A minibinder against a GCN5-related N-acetyltransferase

Our starting design was a 94-residue minibinder that laid three strands and their neighbouring loops against a GCN5-related N-acetyltransferase from Eubacteriales.

The target sequence: MINDIFDEPLVIECDNIRLRPIMEEDADDLYEIFSDDQVMKYYDLMPLKNRDEADSLARMFIRSLKDRSMVRWGIEEKSSGKLIGTCGFFCISELNKKAELGYELRRDRWGMGIMSEALSAAMRFIFTKTDINRVEAFAEVPNVASMKLLDKLGFVNEGTLRQYERCRNALIDVTIWSYLRIDGKY

The starting binder: MEDELLGKLKLKNSMLMIYSDGDSYYIYYIGRNGLSLKSKKVSEELIDAFAEAYKKVLAEAEEKGYKSLEELKDSENYKELEKLAEEIIEEIKE

Predicted starting complex, target first:
């Protein structure tokens, strides 16, 4: 059941990366990721301005895991030992058996297949360890890189929600993507 | 310094979580597609009301043997919690 995953070690070993709980000691690396304008381009949250905000972000991840609100892994690069991104599931509905996928990667690690490796592992985890049926993801229409990633992972584009929400200074179009348990890749 | 969860609620397209460390409140509103780190000052009376409503929803879920608070979506306690969460979200968006 979905609640049972919070009682297990949340560590997933992959070939080039390790998915693990975020810790307070990750604040320096979180600052590197979330202070980057290009990483945060499609977020309503502005890039972090200073280290104290990175400490706050680390604590938010830690708090949310402890209270079973969401699962957010740090993506640790085995070759460097650095945390280079985050990924996981939020807005988890036990009743409707669904969750939403979120992810960020340090800009100088884009285009290397790292996020595909991380998200494949996360998708295998949620479908093997829980009874979740549907994983959702959203990408703004200009976010071609995210849409290509979701397509590569086997997500189905279910359409465009026009002027769906305000992001920074504009109403934005978002695409909604889904992956069902019966789709069978994970 | 141990953090206390005062309450949380999954909404249709977002999540609200409120914590206290004894000195300060930490309000996290997590919108679609992302993270929101909104530690904005909100009325303490509204936070207290939300925390009290959350306790009532937890007690009702325990009494009924429910694993998910969403099973209480039609209850008066859950509806009050949703209303208070929406009021808090409106304050943090201003």
């Amino acid at each position: 059941m979905i609640n049972d995953i919070f009682d297990e070690p949340l560590v997933i070993e992959c070939d080039n990366i390790r998915l693990r709980p975020i810790m307070e000691e990750d604040a320096d690396d979180l600052y590197e990721i979330f202070s980057d304008d290009q990483v945060m381009k499609y977020y309503d949250l502005m890039p972090l301005k200073n280290r104290d905000e990175a400490d706050s972000l680390a604590r938010m991840f830690i708090r949310s895991l402890k209270d079973r609100s969401m699962v957010r892994w740090g993506i640790e690069e085995k070759s460097s030992g650095k945390l280079i991104g985050t990924c996981g599931f939020f807005c988890i509905s036990e009743l409707n058996k669904k969750a939403e996928l979120g992810y960020e990667l340090r800009r100088d690690r884009w285009g290397m297949g790292i996020m595909s490796e991380a998200l494949s592992a996360a998708m295998r985890f949620i479908f093997t360890k829980t009874d979740i049926n549907r994983v959702e993801a959203f990408a703004e229409v200009p976010n071609v890189a995210s849409m290509k990633l979701l397509d590569k992972l086997g997500f189905v584009n279910e359409g465009t929600l026009r002027q769906y929400e305000r992001c920074r200074n504009a109403l934005i179009d978002v695409t909604i993507w889904s992956y069902l348990r019966i789709d069978g890749k994970y | 310094m141990e953090d206390e969860l005062l309450g949380k609620l999954k909404l249709k397209n977002s999540m609200l979580m409120i914590y206290s460390d004894g000195d300060s409140y930490y309000i996290y509103y997590i919108g679609r597609n992302g993270l929101s780190l909104k530690s904005k000052k909100v009325s303490e009376e509204l936070i207290d009301a939300f925390a009290e409503a959350y306790k009532k929803v937890l007690a009702e879920a325990e009494e009924k043997g429910y694993k998910s608070l969403e099973e209480l979506k039609d209850s008066e306690n859950y509806k009050e919690l949703e209303k208070l969460a929406e009021e808090i979200i409106e304050e943090i968006k201003e």

The binder's strands covered the target's helix from Met60 to Asp67 and the nearby Phe90 and Cys91, while its loops reached toward target Phe34, Leu95 and Phe138. Every structure here was predicted, and every binding outcome was inferred from those models, never measured. Each variant was built on the best design up to that point, the parent sequence.

We began with Ile30→Val + Ser43→Pro. Binder Ile30 had rested against target Met60, Met70 and Phe90, while Ser43 had no lasting contact. As a result of these substitutions, predicted affinity increased, and both entered the parent sequence. The smaller valine only grazed those residues, and binder Arg32 gained a salt bridge to target Glu140. Valine may have let the sheet settle, or proline may have stiffened its loop; their effects could not be separated.

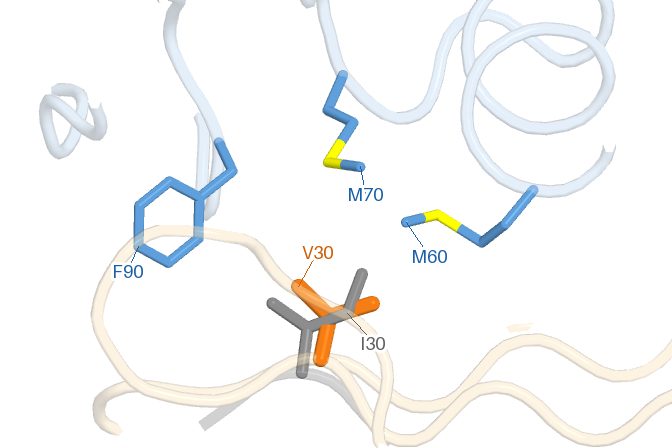
Ile30→Val beside target Met60, Met70 and Phe90, with the old side chain gray, the new one orange and the target's residues blue. Here and below, any dashes link polar atoms that lie close in one sampled model; a bond that most other predictions lack is treated as absent in the text.

Next came Tyr26→Asn + Leu37→Gln. The tyrosine had leaned on target Arg63, and the leucine on target Leu45. With these in place, modelled binding was weaker than for the parent sequence. Gln37 still reached Leu45, but Asn26 lost hold of the target, and binder Leu5 left target Asp67. A short amide was probably a poor replacement for a ring lying along an arginine.

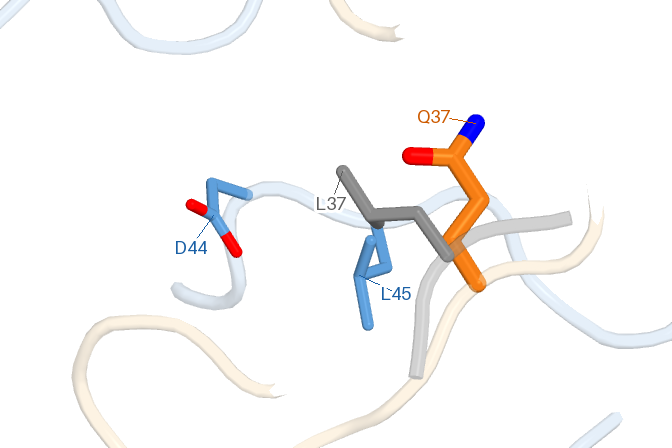
Leu37→Gln beside target Asp44 and Leu45.

In Lys8→Gln + Leu35→Tyr, the original lysine had hydrogen-bonded to target Ser69 and the backbone of Asp67, and the leucine had nestled among target Phe34, Tyr43, Leu45 and Glu104. This binder was predicted to bind far less readily. Both new side chains only brushed the target. Glutamine may have been too short to keep the hydrogen bonds, and tyrosine too bulky for the leucine's pocket.

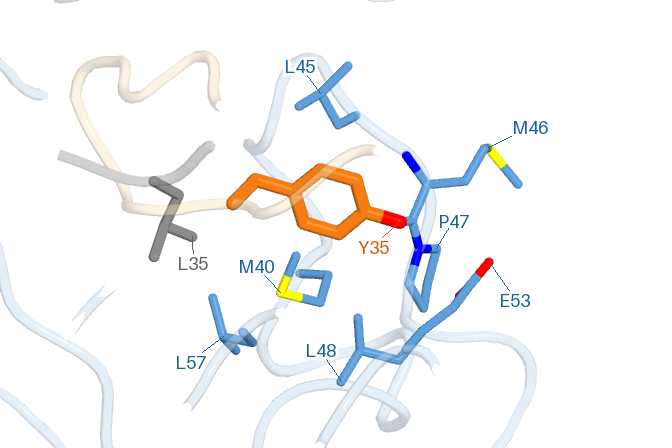
Leu35→Tyr with target residues including Leu45, Leu48 and Leu57.

Met15→Gln + Asn33→Leu replaced a methionine lying over target Ser69, Phe90 and Cys91, and an asparagine that touched target Tyr43 and hydrogen-bonded through its backbone to target Arg72. There was reason to expect weaker binding. Gln15 found hydrogen bonds to the backbone of Ser69 and Cys91, while Leu33 hardly reached Tyr43. The new polar bonds apparently did not repay the lost packing and the loosened loop.

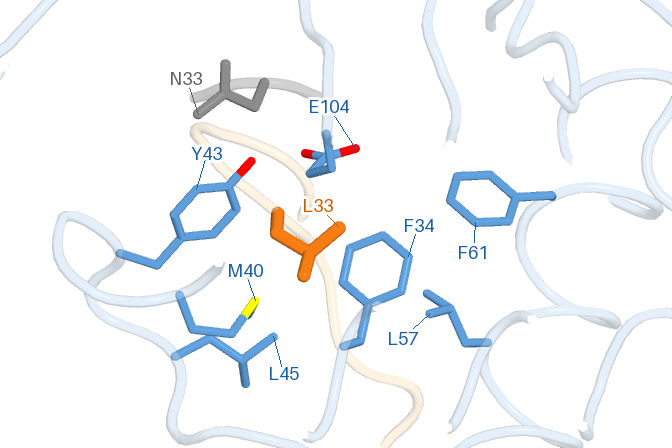
Asn33→Leu near target Phe34, Tyr43 and Leu45, with the old binder laid onto the new pose.

Then came Asn13→Trp + Tyr19→Glu. Binder Asn13 had hydrogen-bonded to target Tyr164, and Tyr19 had both touched and hydrogen-bonded to target Arg63 and Asp67. As a result of the pair, computed affinity fell sharply. The binder could no longer be placed reliably, so there were no new contacts to interpret. Crowding by tryptophan and repulsion between glutamate and Asp67 were both plausible causes.

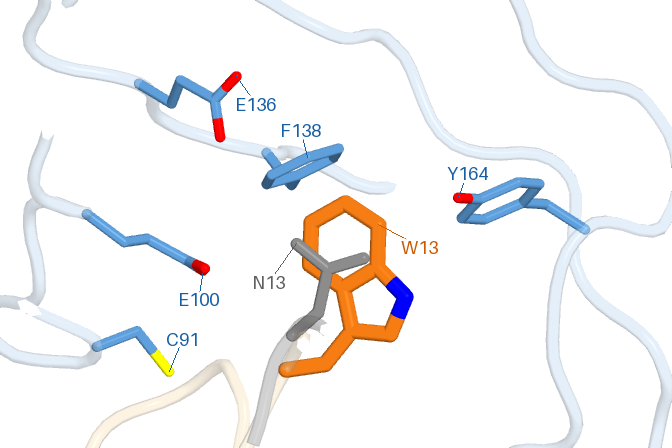
Asn13→Trp with target residues including Glu100, Phe138 and Tyr164.

Lys8→Glu + Glu70→Lys reversed two charges. The lysine had bonded to target Asp67 and Ser69, while the glutamate had hydrogen-bonded to target Ser93 and lain against Leu95. With both reversals in place, predicted binding was much weaker than for the parent sequence. Neither new residue held a contact, and the binder shifted on the target. This suggested that one or both of the original side chains had helped fix its position.

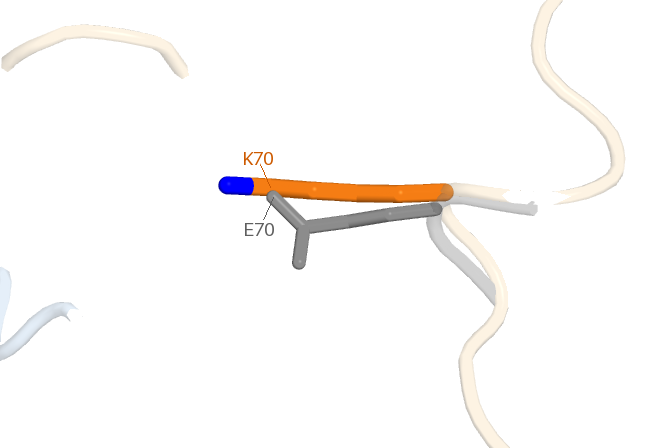
Glu70→Lys, with the old binder laid onto the new pose and no target residue near enough to draw.

Lys8→Tyr + Arg32→Leu changed the same lysine along with an arginine that had formed salt bridges to target Glu140 and Glu165, touched Phe138 and bonded to the backbone of Tyr42. In the model, the binder now bound far less readily. Tyr8 lay against target Ser69, and Leu32 against target Phe138, Glu165 and Val174. Both sites had traded polar bonds for simple packing, which seemed a poor exchange.

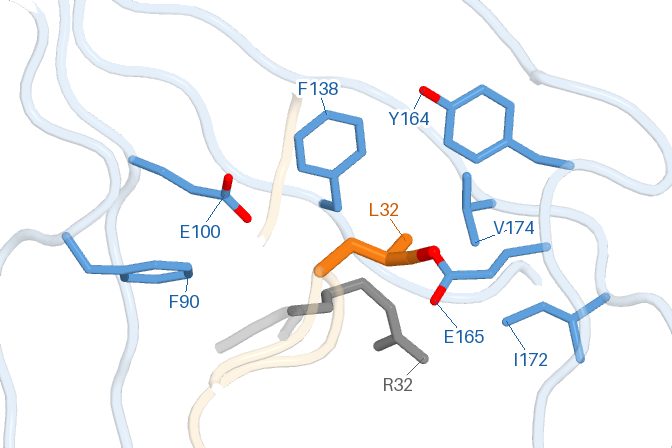
Arg32→Leu with target residues including Phe138, Glu165 and Val174.

In Tyr28→Asp + Glu70→Gln, the tyrosine had covered target Met60 and hydrogen-bonded to Arg63, and the glutamate had held target Ser93 and Leu95. There was reason to expect that the pair made binding much weaker. Asp28 still touched Met60 and formed a salt bridge with Arg63, but Gln70 came away and binder Lys8 lost its hydrogen bonds. The new charge pair apparently could not offset those losses and the missing ring.

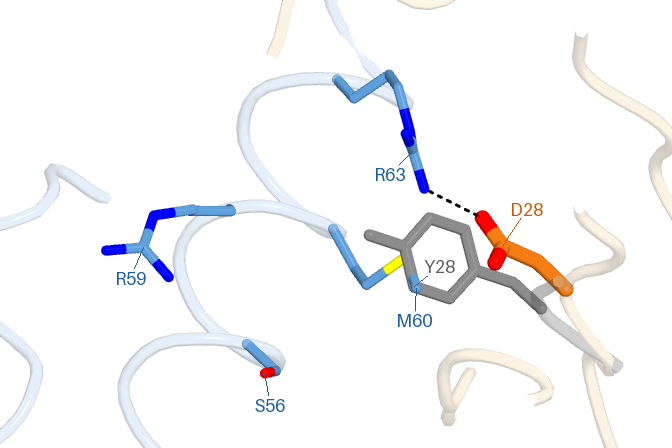
Tyr28→Asp beside target Ser56, Arg59, Met60 and Arg63.

Tyr28→Ala + Glu70→Asp revisited those positions, removing the ring from target Met60 and Arg63 and shortening the acid beside target Ser93. As a result, predicted affinity decreased. Asp70 kept the hydrogen bond to Ser93 and the contact with Leu95, while Ala28 touched only Met60. Losing the tyrosine's hold on Arg63 was a likely cost, and keeping an acid at binder position 70 may have made the drop smaller than in the previous variant.

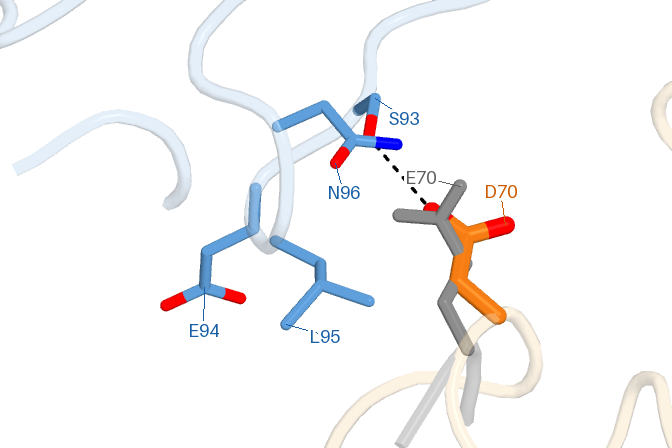
Glu70→Asp beside target Ser93, Glu94, Leu95 and Asn96.

Lys10→Arg + Tyr28→Ile replaced that tyrosine again, together with a lysine that had run along target Cys91, Ile92 and Ser93 and bonded to the Ile92 backbone. With these in place, computed binding was far weaker than for the parent sequence. Arg10 touched Cys91 and Ile92 without the hydrogen bond, and Ile28 met target Met60 but not Arg63. Hydrophobic bulk alone seemed not to replace tyrosine, though the arginine may have shared the blame.

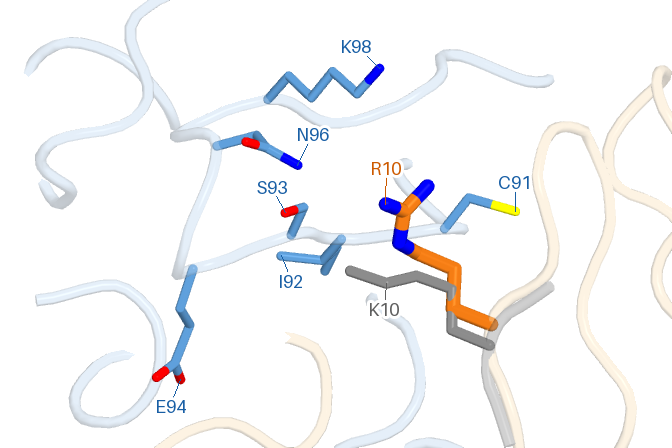
Lys10→Arg with target residues including Cys91, Ile92 and Ser93.

With Lys8→Val + Met17→Leu, we returned to the lysine bonded to target Asp67 and Ser69, and changed a methionine resting on target Ser64. The binder was predicted to engage the target less readily. Val8 merely skimmed Ser69, and Leu17 touched target Met60 instead of Ser64. Valine's side chain had no hydrogen bond to offer, which probably contributed.

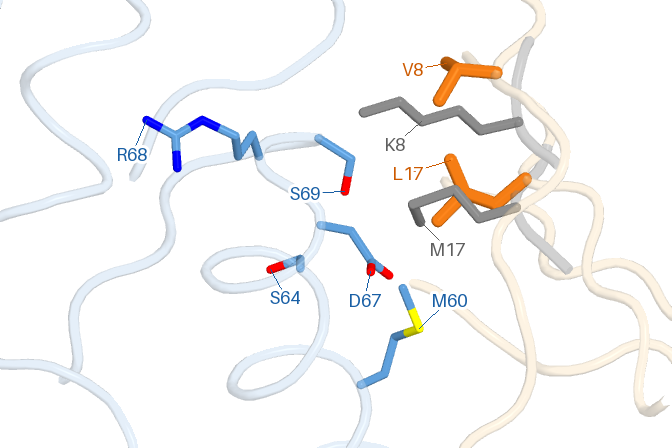
Lys8→Val + Met17→Leu with target residues including Met60, Ser64, Asp67 and Ser69.

Arg32→Val + Lys93→Ala removed the arginine paired with target Glu140 and Glu165, and a binder helix lysine that had no regular partner on the target. The models gave reason to expect weaker binding. Val32 stayed against target Phe138 and Glu165 but could form no salt bridges, and binder Leu35 slipped from target Phe34 and Tyr43. The arginine's charge may have helped position the whole loop.

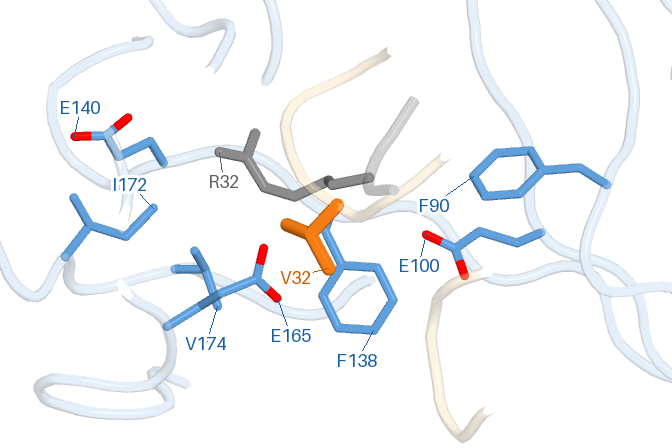
Arg32→Val with target residues including Phe138, Glu140 and Glu165.

Leu5→Ala + Lys8→Tyr altered two residues of the binder's first strand that had met target Asp67, the leucine by packing and the lysine by a hydrogen bond. As a result, modelled affinity dropped steeply. Ala5 scarcely reached the target, and Tyr8 rested on target Ser69 without hydrogen-bonding to it. Binder Tyr19 and Tyr28 also gave up contacts with target Arg63, so the disturbance seemed to spread across the sheet.

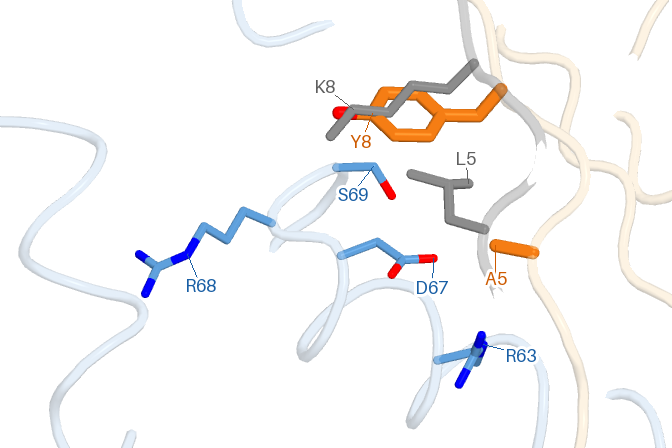
Leu5→Ala + Lys8→Tyr beside target Arg63, Asp67, Arg68 and Ser69.

In Asn33→Phe + Lys93→Gln, the asparagine had engaged target Tyr43 and Arg72, while the lysine had made no consistent contact. With the pair in place, predicted binding was weaker than for the parent sequence. Phe33 lay against target Glu165, Ile172 and Val174 and made a backbone hydrogen bond with target Asp44. Binder Arg32 exchanged target Glu140 for Glu100 and stopped packing against Glu165, so the ring may have displaced its neighbour.

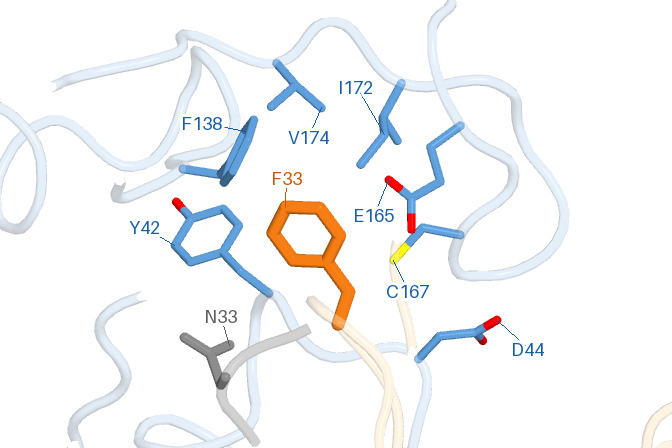
Asn33→Phe near target Asp44, Glu165, Ile172 and Val174, with the old binder laid onto the new pose.

Tyr26→Trp + Glu70→Asp enlarged the ring on target Arg63 and shortened the acid on target Ser93 and Leu95. The binder was now computed to bind far less readily. Both new residues kept their partners, so the local contacts did not explain so large a fall. Farther away, binder Arg32 lost target Glu140 and binder Asn33 lost target Arg72, perhaps reflecting a change in how the loop sat.

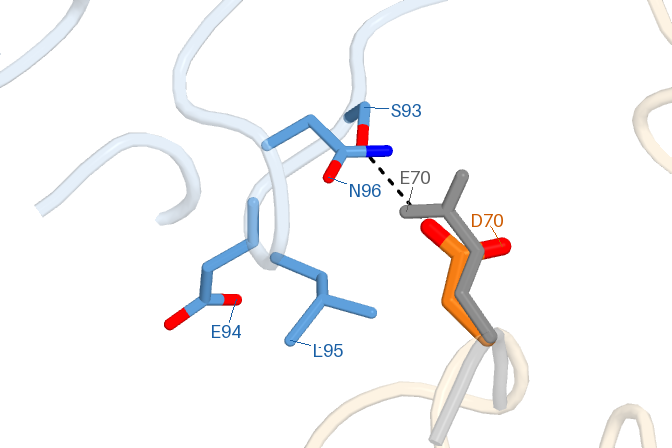
Glu70→Asp alongside target Ser93, Glu94, Leu95 and Asn96.

Lys10→Ile + Lys38→Pro replaced the strand lysine lying along target Cys91 to Ser93 and a loop lysine that only grazed target Glu53. There was reason to expect stronger binding, and both substitutions were kept. Ile10 touched just Cys91, Pro38 settled against target Ser56, and binder Leu37 gained contacts with target Leu48, Glu53 and Leu57. Proline may have shaped the loop to seat that leucine, and isoleucine may have suited the strand, but neither was tested alone.

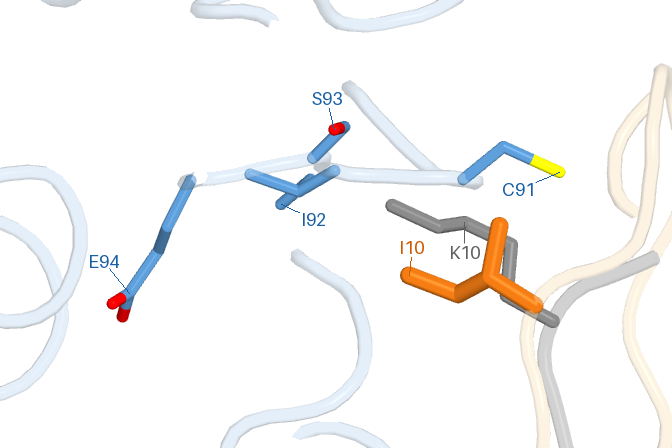
Lys10→Ile beside target Cys91, Ile92, Ser93 and Glu94.

That variant was the best overall. It carried Lys10→Ile + Ile30→Val + Lys38→Pro + Ser43→Pro, had a confidently modelled interface, and was predicted to bind far better than the starting design.

The final binder: MEDELLGKLILKNSMLMIYSDGDSYYIYYVGRNGLSLPSKKVPEELIDAFAEAYKKVLAEAEEKGYKSLEELKDSENYKELEKLAEEIIEEIKE

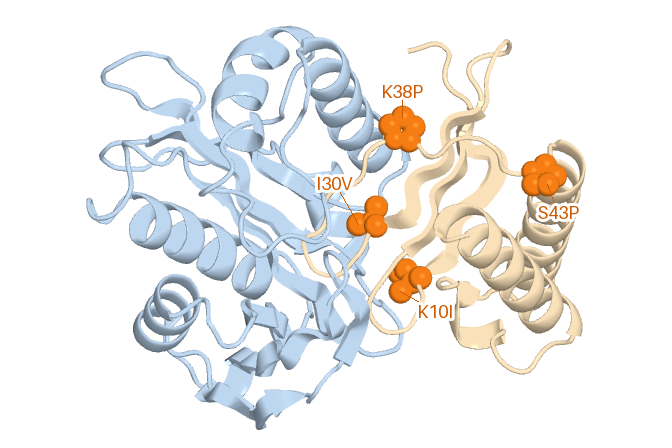
The whole final complex, with the target pale blue, the binder pale orange and the side chains that differ from the start as orange spheres.

So what did this target want? Because the substitutions came in pairs, the lessons for single positions remained inferences. On the binder's sheet, the predictions favored tyrosines at 19, 26 and 28 around target Arg63, leucine at 5 against target Asp67, and lysine at 8 to hydrogen-bond to target Asp67 and Ser69. Methionines at 15 and 17 covered target Phe90 and Ser64 respectively. In the loops, they favored asparagine at 13 for target Tyr164, glutamate at 70 for target Ser93, arginine at 32 for target Glu165, asparagine at 33 beside target Tyr43, and leucines at 35 and 37 for the largely hydrophobic surface around target Leu45.

The predictions also favored branched hydrophobic residues at binder strand positions 10 and 30, namely isoleucine and valine, paired with prolines at loop positions 38 and 43. They went against variants that replaced binder Lys8, Arg32 or Glu70, altered the interface tyrosines, or put large rings at binder positions 13, 33 or 35, even when new contacts appeared in return.